# Reading a nanobody interface on a Liberibacter response regulator

We begin with a 124-residue nanobody that lays all three CDR loops against a two-component response regulator protein from Liberibacter.

Here is the nanobody: DVQLVESGGGLVQAGGSLRLSCAASGFTSSVVLQYWGRQAPGKGREWVSGINPALGETAYASSVKGRFTISRDNAKNTLYLQMNNLKPEDTALYYCARIVLYIEGGDFISEEHWGQGTQVTVSS

And here is the target: MPRLLLIDPSNIIRKVGRKLFSDFGFIAFDFSNLYDARKFFIEEPLPDYIIIDESIEGVLEFIADVRKMPLGANVFIYYLLVEVDFEKMIAGAKAGANSFLLKPFNRETLKFAMKTIPQMQQL

Backbone model:
């Protein structure tokens, strides 16, 4: 079963996420902050997916750090926003985010996001 | 080799219209974002408009909303910017850009590519 990590300071977003990701067949983990997420990586393998809120202080550095970790290139990272904002999206993409997701998300928006995952190309 | 080539710039009177094109070639990587930027003489770069395939949405800088329309033709791998009701303050070098992602030798690579730009000059 694919492993997914959600990082968002909102308890409501994490509660909704736990339910939805479980329904989609993920083994889901969630944290409200980057400190707990980094501790998780000390003892556990990297997840297959990370969904991370753009408003978290240090989020861009965190994404870049994941990309530097062993097997970190293979993690699919969604940069989570409350609204379309190209300056934030550019920054997230440059840091290493693969794609974007708007909150609040639901079954339909999550299903669409998973269908539209771009194919990563090995060169 | 990857390439972005802008065209369609020129001299136009205020109130006029231009359509910019950005032809892309040589890209085999996942495209995360495509957008237009501009740089006026003596000023820094300014983001103008973008398309995000993942969200299926377009966005515009406040200075161009309602006047500019971004679009793309996937079959031609071309990004467009329709510019209407042009003003002298729209005078700039307009460039298109892409952010692409790929894995090379096990390393994750994120790259931003720009074209050379096409000059738009709006006279009063």
């Amino acid at each position: 079963m694919p492993r997914l990590l959600l990082i968002d300071p909102s308890n409501i977003i994490r509660k909704v996420g736990r339910k939805l990701f479980s329904d989609f067949g993920f083994i889901a983990f969630d944290f409200s902050n980057l400190y707990d997420a980094r501790k998780f990586f000390i003892e556990e393998p990297l997840p297959d997916y990370i969904i991370i809120d753009e408003s978290i202080e240090g989020v861009l550095e965190f994404i870049a750090d994941v990309r530097k970790m062993p097997l970190g290139a293979n993690v699919f990272i969604y940069y989570l926003l409350v609204e379309v904002d190209f300056e934030k999206m550019i920054a997230g993409a440059k840091a290493g985010a693969n794609s974007f997701l708007l909150k609040p998300f639901n079954r339909e928006t999550l299903k669409f996001a998973m269908k539209t995952i771009p194919q990563m190309q090995q060169l | 080799d990857v390439q972005l080539v802008e065209s369609g710039g020129g001299l136009v009177q205020a109130g006029g219209s231009l359509r910019l094109s950005c032809a892309a070639s040589g890209f085999t990587s996942s495209v995360v974002l495509q957008y237009w930027g501009r740089q006026a003489p003596g000023k820094g770069r300014e983001w103008v408009s973008g398309i995000n395939p993942a969200l299926g949405e377009t966005a515009y800088a406040s200075s161009v909303k309602g006047r500019f329309t971004i679009s793309r033709d996937n079959a031609k791998n071309t990004l467009y910017l329709q510019m209407n009701n042009l003003k002298p303050e729209d005078t700039a070098l307009y460039y298109c850009a892409r952010i692409v992602l790929y894995i090379e030798g096990g390393d994750f690579i994120s790259e931003e590519h720009w074209g050379q730009g096409t000059q738009v000059t709006v006279s009063s």

Numbering runs sequentially along each chain. Every structure and binding outcome I describe is a computed prediction, with nothing measured at the bench.

The binder's L33, Y35, W47 and N52 gather around a hydrophobic patch made of target F86, M89, I90 and F100. In CDR2, L55 lies along the strand carrying target F100 and L102. CDR3 reaches across to target R67, A73 and G96, and its E112 forms a salt bridge with target K94. Each step starts from the best design so far, which I call the template.

## Step 1: L101Q + F108L

Once L101Q + F108L is in the sequence, predicted affinity is higher. In CDR3, leucine 101 only rests against target N98, whereas glutamine hydrogen-bonds to it and to the backbone of target A93 and A97. The smaller L108 keeps target R67, A73 and G96 but gives up M120. The hydrogen bonds are a plausible cause, though I can't separate the replacements. Both enter the template.

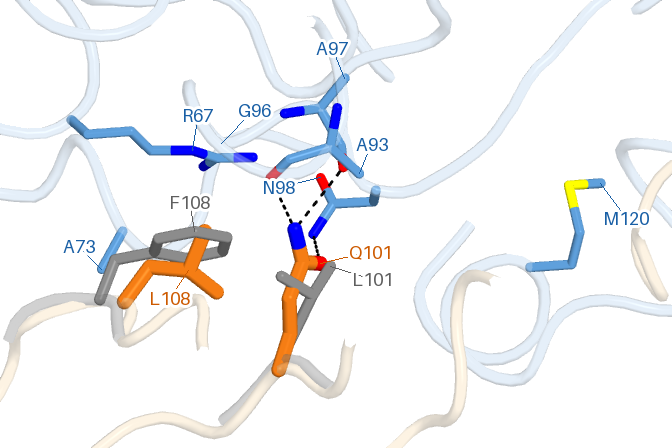
L101Q + F108L near target R67, A73, A93, A97 and N98, with old side chains gray, new ones orange and target residues blue. Dashes in these pictures mark polar contacts in a single prediction; the description keeps to bonds found in a majority of the models.

## Step 2: L33I + Y35H + A54Y

In the model, the L33I + Y35H + A54Y variant seems to bind less strongly than the template. In CDR1, I33 keeps leucine's partners, while H35 holds target I90 but loses F86. In CDR2, Y54 only skims the target, as alanine does. Poorer coverage of the hydrophobic patch may contribute.

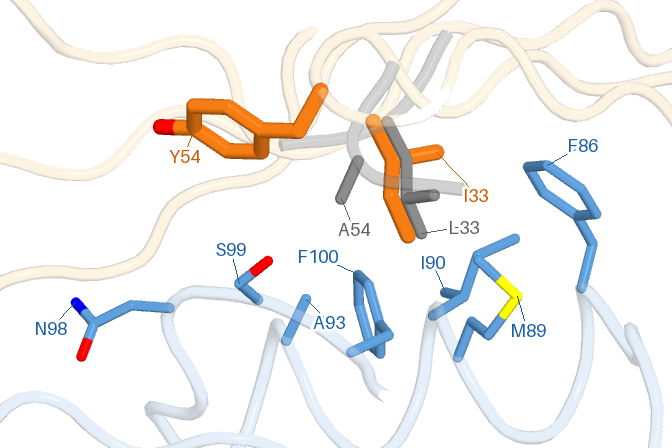
L33I and A54Y with target F86, M89, I90, S99 and F100.

## Step 3: S30N + I103V

With S30N + I103V introduced, computed affinity holds about steady, so the template stays. CDR1 position 30 has no stable partner either way, and CDR3 position 103 merely grazes target A73 before and after. Neither appears to bear much load.

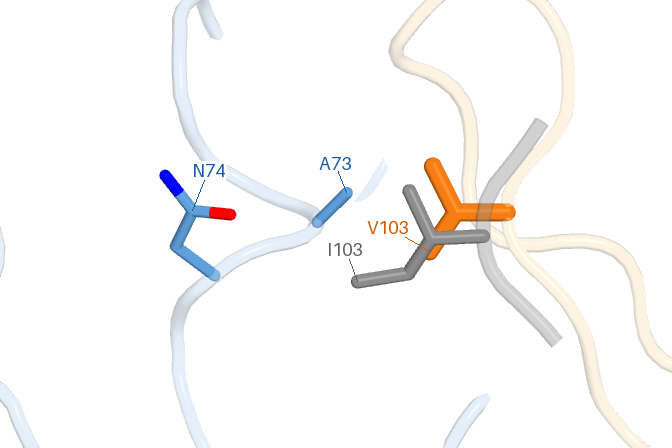
I103V beside target A73 and N74.

## Step 4: L55R + S110G

If I had to sum up the prediction for L55R + S110G, it'd be much worse. Arginine only brushes target F100 and L102, where leucine sits snugly. Glycine removes the CDR3 serine's hydrogen bond to the target's A93 backbone and may loosen the loop. Either loss could matter.

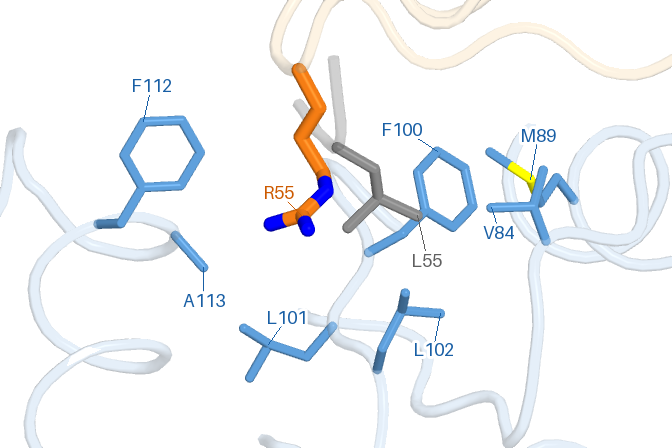
L55R among target F100, L102, F112 and A113.

## Step 5: G50P + L108E

The predicted outcome for G50P + L108E, against the template, is a heavy loss. The variant can't be placed reliably, so there are no new contacts to interpret. Proline might distort CDR2 near target F86, and glutamate puts a charge where leucine meets target R67, A73 and G96.

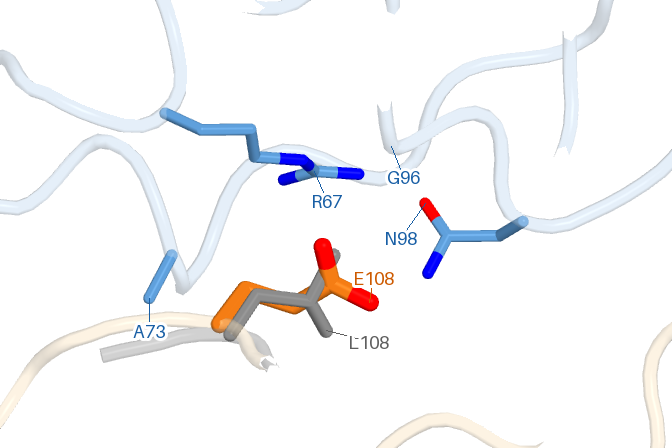
L108E with target R67, A73, G96 and N98.

## Step 6: L55I + I99Y

If we make L55I + I99Y, binding is expected to be badly compromised. I55 retains target F100 and L102. In CDR3, Y99 keeps target I90 and A93 but also reaches K94, and binder E112 loses its salt bridge there. I suspect the larger ring disrupts that pairing.

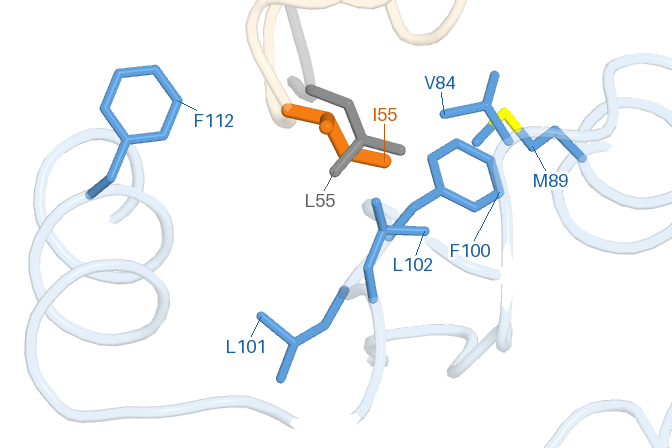
L55I beside target F100 and L102.

## Step 7: N52L + L108D

Once N52L + L108D is in place, predicted affinity is far lower. L52 meets target F86 and M89, as asparagine does. D108 gains a salt bridge to target R67 but loses G96. Stripping water from a charge can cost more than a salt bridge repays, which may apply here.

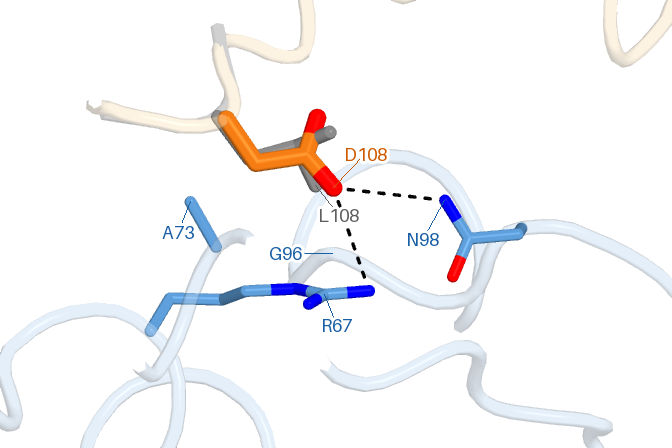
L108D near target R67, A73 and G96.

## Step 8: N52D + L108I

It seems from the modelling that N52D + L108I binds far less strongly than the template. D52 keeps target M89, but both it and binder Y35 lose target F86. Isoleucine branches closer to the backbone than leucine and misses target G96. Charge at one site or shape at the other could be responsible.

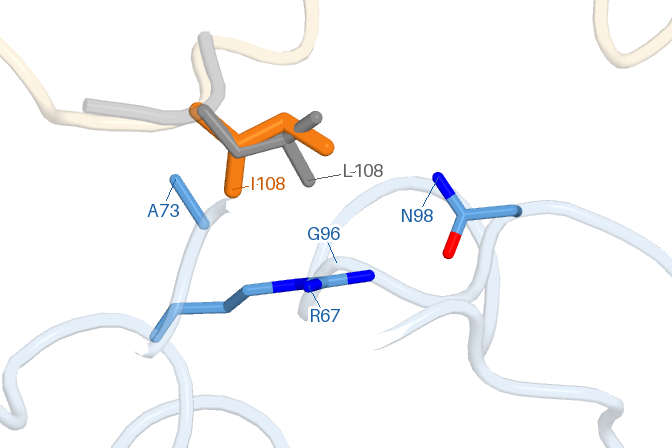
L108I facing target R67, A73 and G96.

## Step 9: L55N + A59R + L108W

With L55N + A59R + L108W introduced, computed affinity falls. In CDR2, R59 adds target V84, while N55 lets go of target F100 and L102. W108 spreads onto target N98 and M120, and binder Q101 loses its hydrogen bond to N98. The extra contact apparently doesn't make up for those losses.

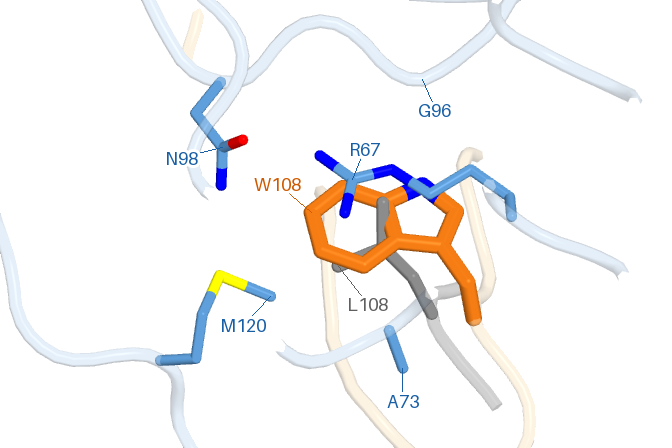
L108W with target R67, A73, G96, N98 and M120.

## Step 10: L55I + G106E

In a word, the prediction for L55I + G106E is neutral, and the template stands. I55 preserves leucine's contacts, and CDR3 position 106 still just skims target A73. That points to I99Y as the likelier problem in step 6.

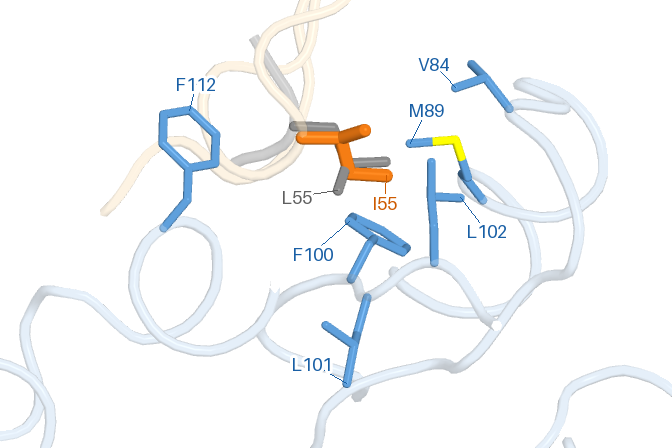
L55I with target M89, F100 and L102.

## Step 11: L33F + G106K

Compared with the template, the modelled outcome for L33F + G106K is a large loss. F33 keeps target F86, M89 and I90 but loses F100, while K106 remains at the fringe near target A73. My inference is that the rigid ring fits the patch less well than leucine.

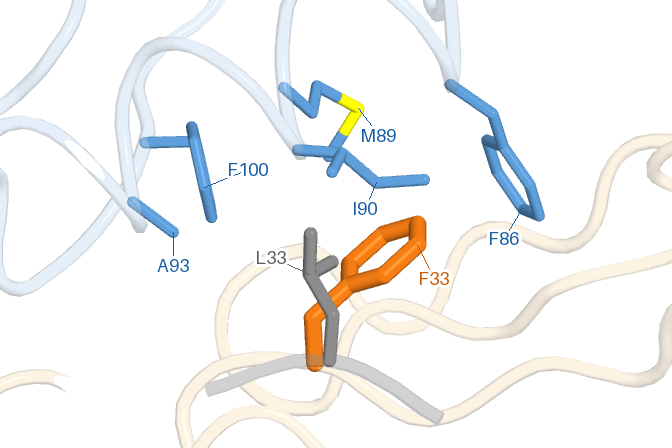
L33F among target F86, M89, I90 and F100.

## Step 12: S29G + L55E

If we make S29G + L55E, binding is expected to improve, and this becomes the template. CDR1 position 29 has no lasting target contact in either form. Position 55 trades target F100 and L102 for F112 and A113. So this site can accommodate a charge, although the contacts don't explain the gain.

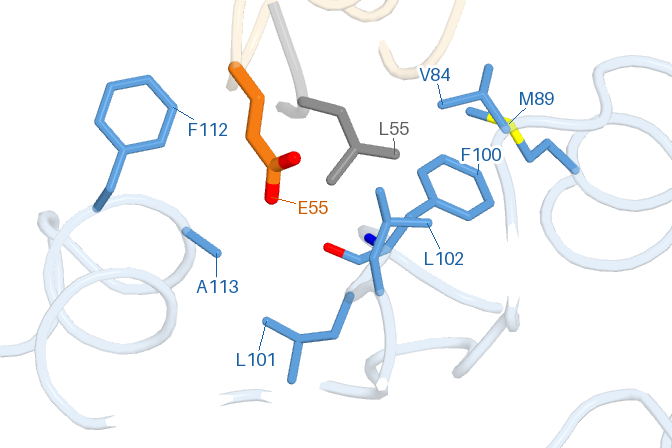
L55E with target F100, L102, F112 and A113.

## Step 13: Q101L + L108W

Once Q101L + L108W is in the sequence, predicted affinity is much lower. L101 rests against target G96 and N98, but its side chain can't make glutamine's hydrogen bonds. W108 keeps target R67 and A73 and loses G96. This fits a role for the glutamine, without isolating it.

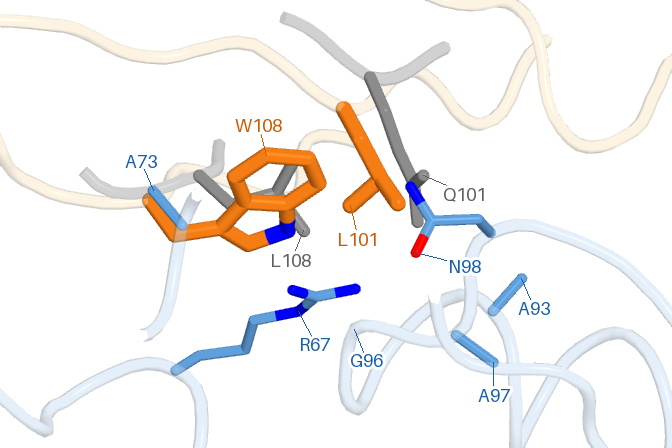
Q101L + L108W near target R67, A73, A93, G96 and N98.

## Step 14: Y35H + I51V

The Y35H + I51V variant seems, as modelled, to bind about as strongly as the template, which we keep. Histidine, like tyrosine, contacts target I90, and CDR2 position 51 still hardly reaches target F86. Unlike in step 2, binder Y35 has no F86 contact to lose, so this doesn't fully clear Y35H there.

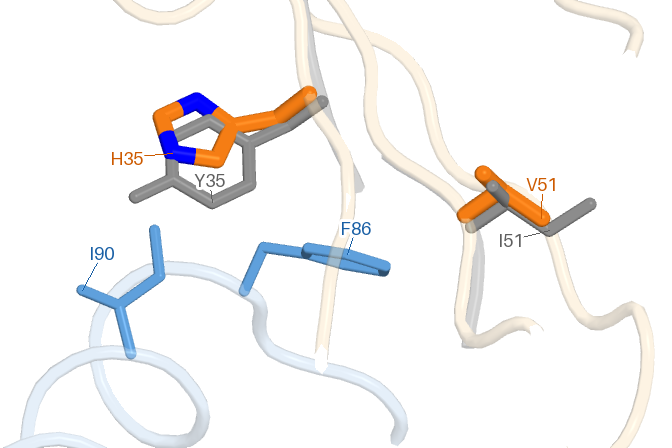
Y35H + I51V beside target F86 and I90.

## Step 15: E55L + G56D + E57I

With E55L + G56D + E57I introduced, computed affinity rises, and all three join the template. L55 regains target F100, keeps A113 and leaves F112, which binder D56 now grazes. I57 settles against target V84, which glutamate only brushes, and binder N52 picks up target F86. Better hydrophobic contact along CDR2 is a reasonable reading.

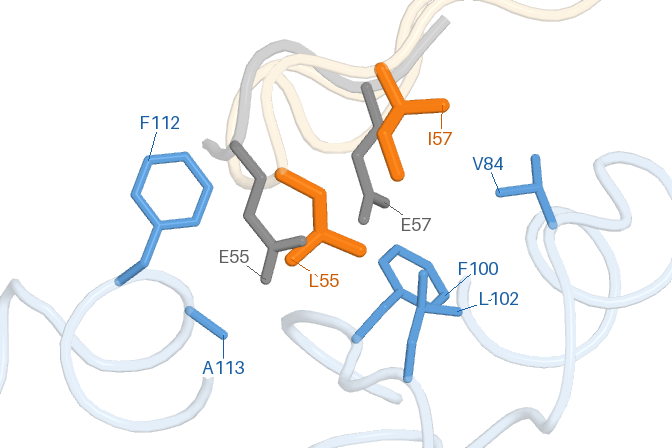
E55L and E57I with target V84, F100, F112 and A113.

## Step 16: I51P + G106E

My word for the I51P + G106E prediction is worse. P51 makes firmer contact with target F86, and E106 stays peripheral. However, binder L55 loses target A113, and binder E112 sits less closely against target K94. Proline may be shifting the backbone, since G106E appears harmless in step 10.

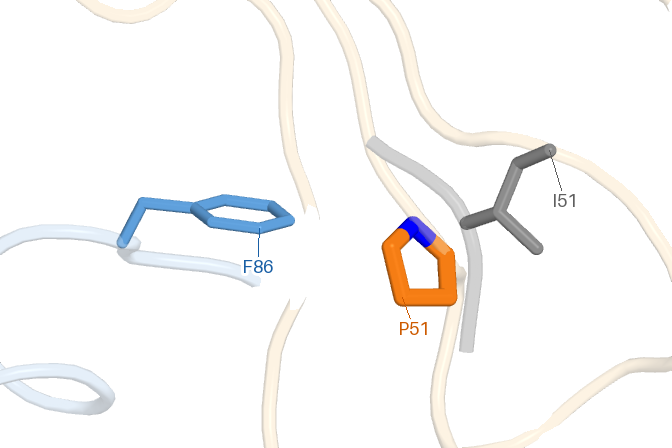
I51P beside target F86, with the old binder laid onto the new pose.

## S29G + G56D + E57I + L101Q + F108L

The best design in this series is the template from step 15, with position 55 back at leucine. It is predicted to bind far better than the start, through a confidently modelled interface.

Here is its sequence: DVQLVESGGGLVQAGGSLRLSCAASGFTGSVVLQYWGRQAPGKGREWVSGINPALDITAYASSVKGRFTISRDNAKNTLYLQMNNLKPEDTALYYCARIVQYIEGGDLISEEHWGQGTQVTVSS

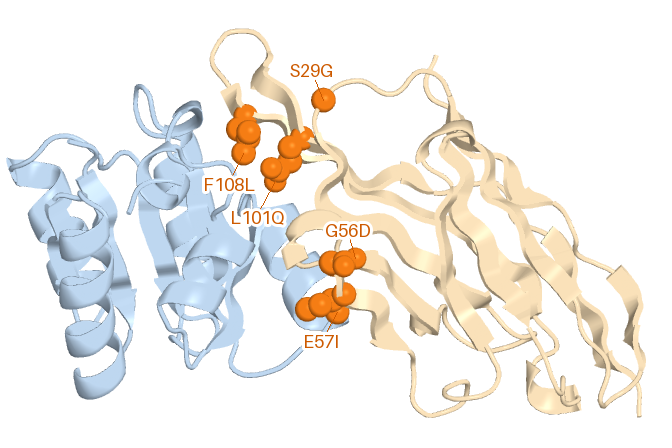
The whole final complex, with the target pale blue, the binder pale orange and side chains that differ from the start as orange spheres.

So what does this target want? Remember that the replacements come in groups, so individual preferences are inferences. The predictions favor covering target F86, M89, I90 and F100 with leucine at binder position 33, supported by V32, Y35, W47, N52 and A59. Alongside, they favor aliphatic L55 and I57 in CDR2, though position 55 has some latitude.

In CDR3, they favor glutamine at 101 and serine at 110 for hydrogen bonds to the target backbone, leucine at 108 against target R67, A73 and G96, and isoleucine at 99, leaving E112 free to pair with target K94.

They disfavor variants with aromatic rings at binder positions 33 or 99, prolines at 50 or 51, or acids, isoleucine or tryptophan at 108. Across this surface, the predictions lean toward modest hydrophobic side chains that fit, next to polar ones that find their partners.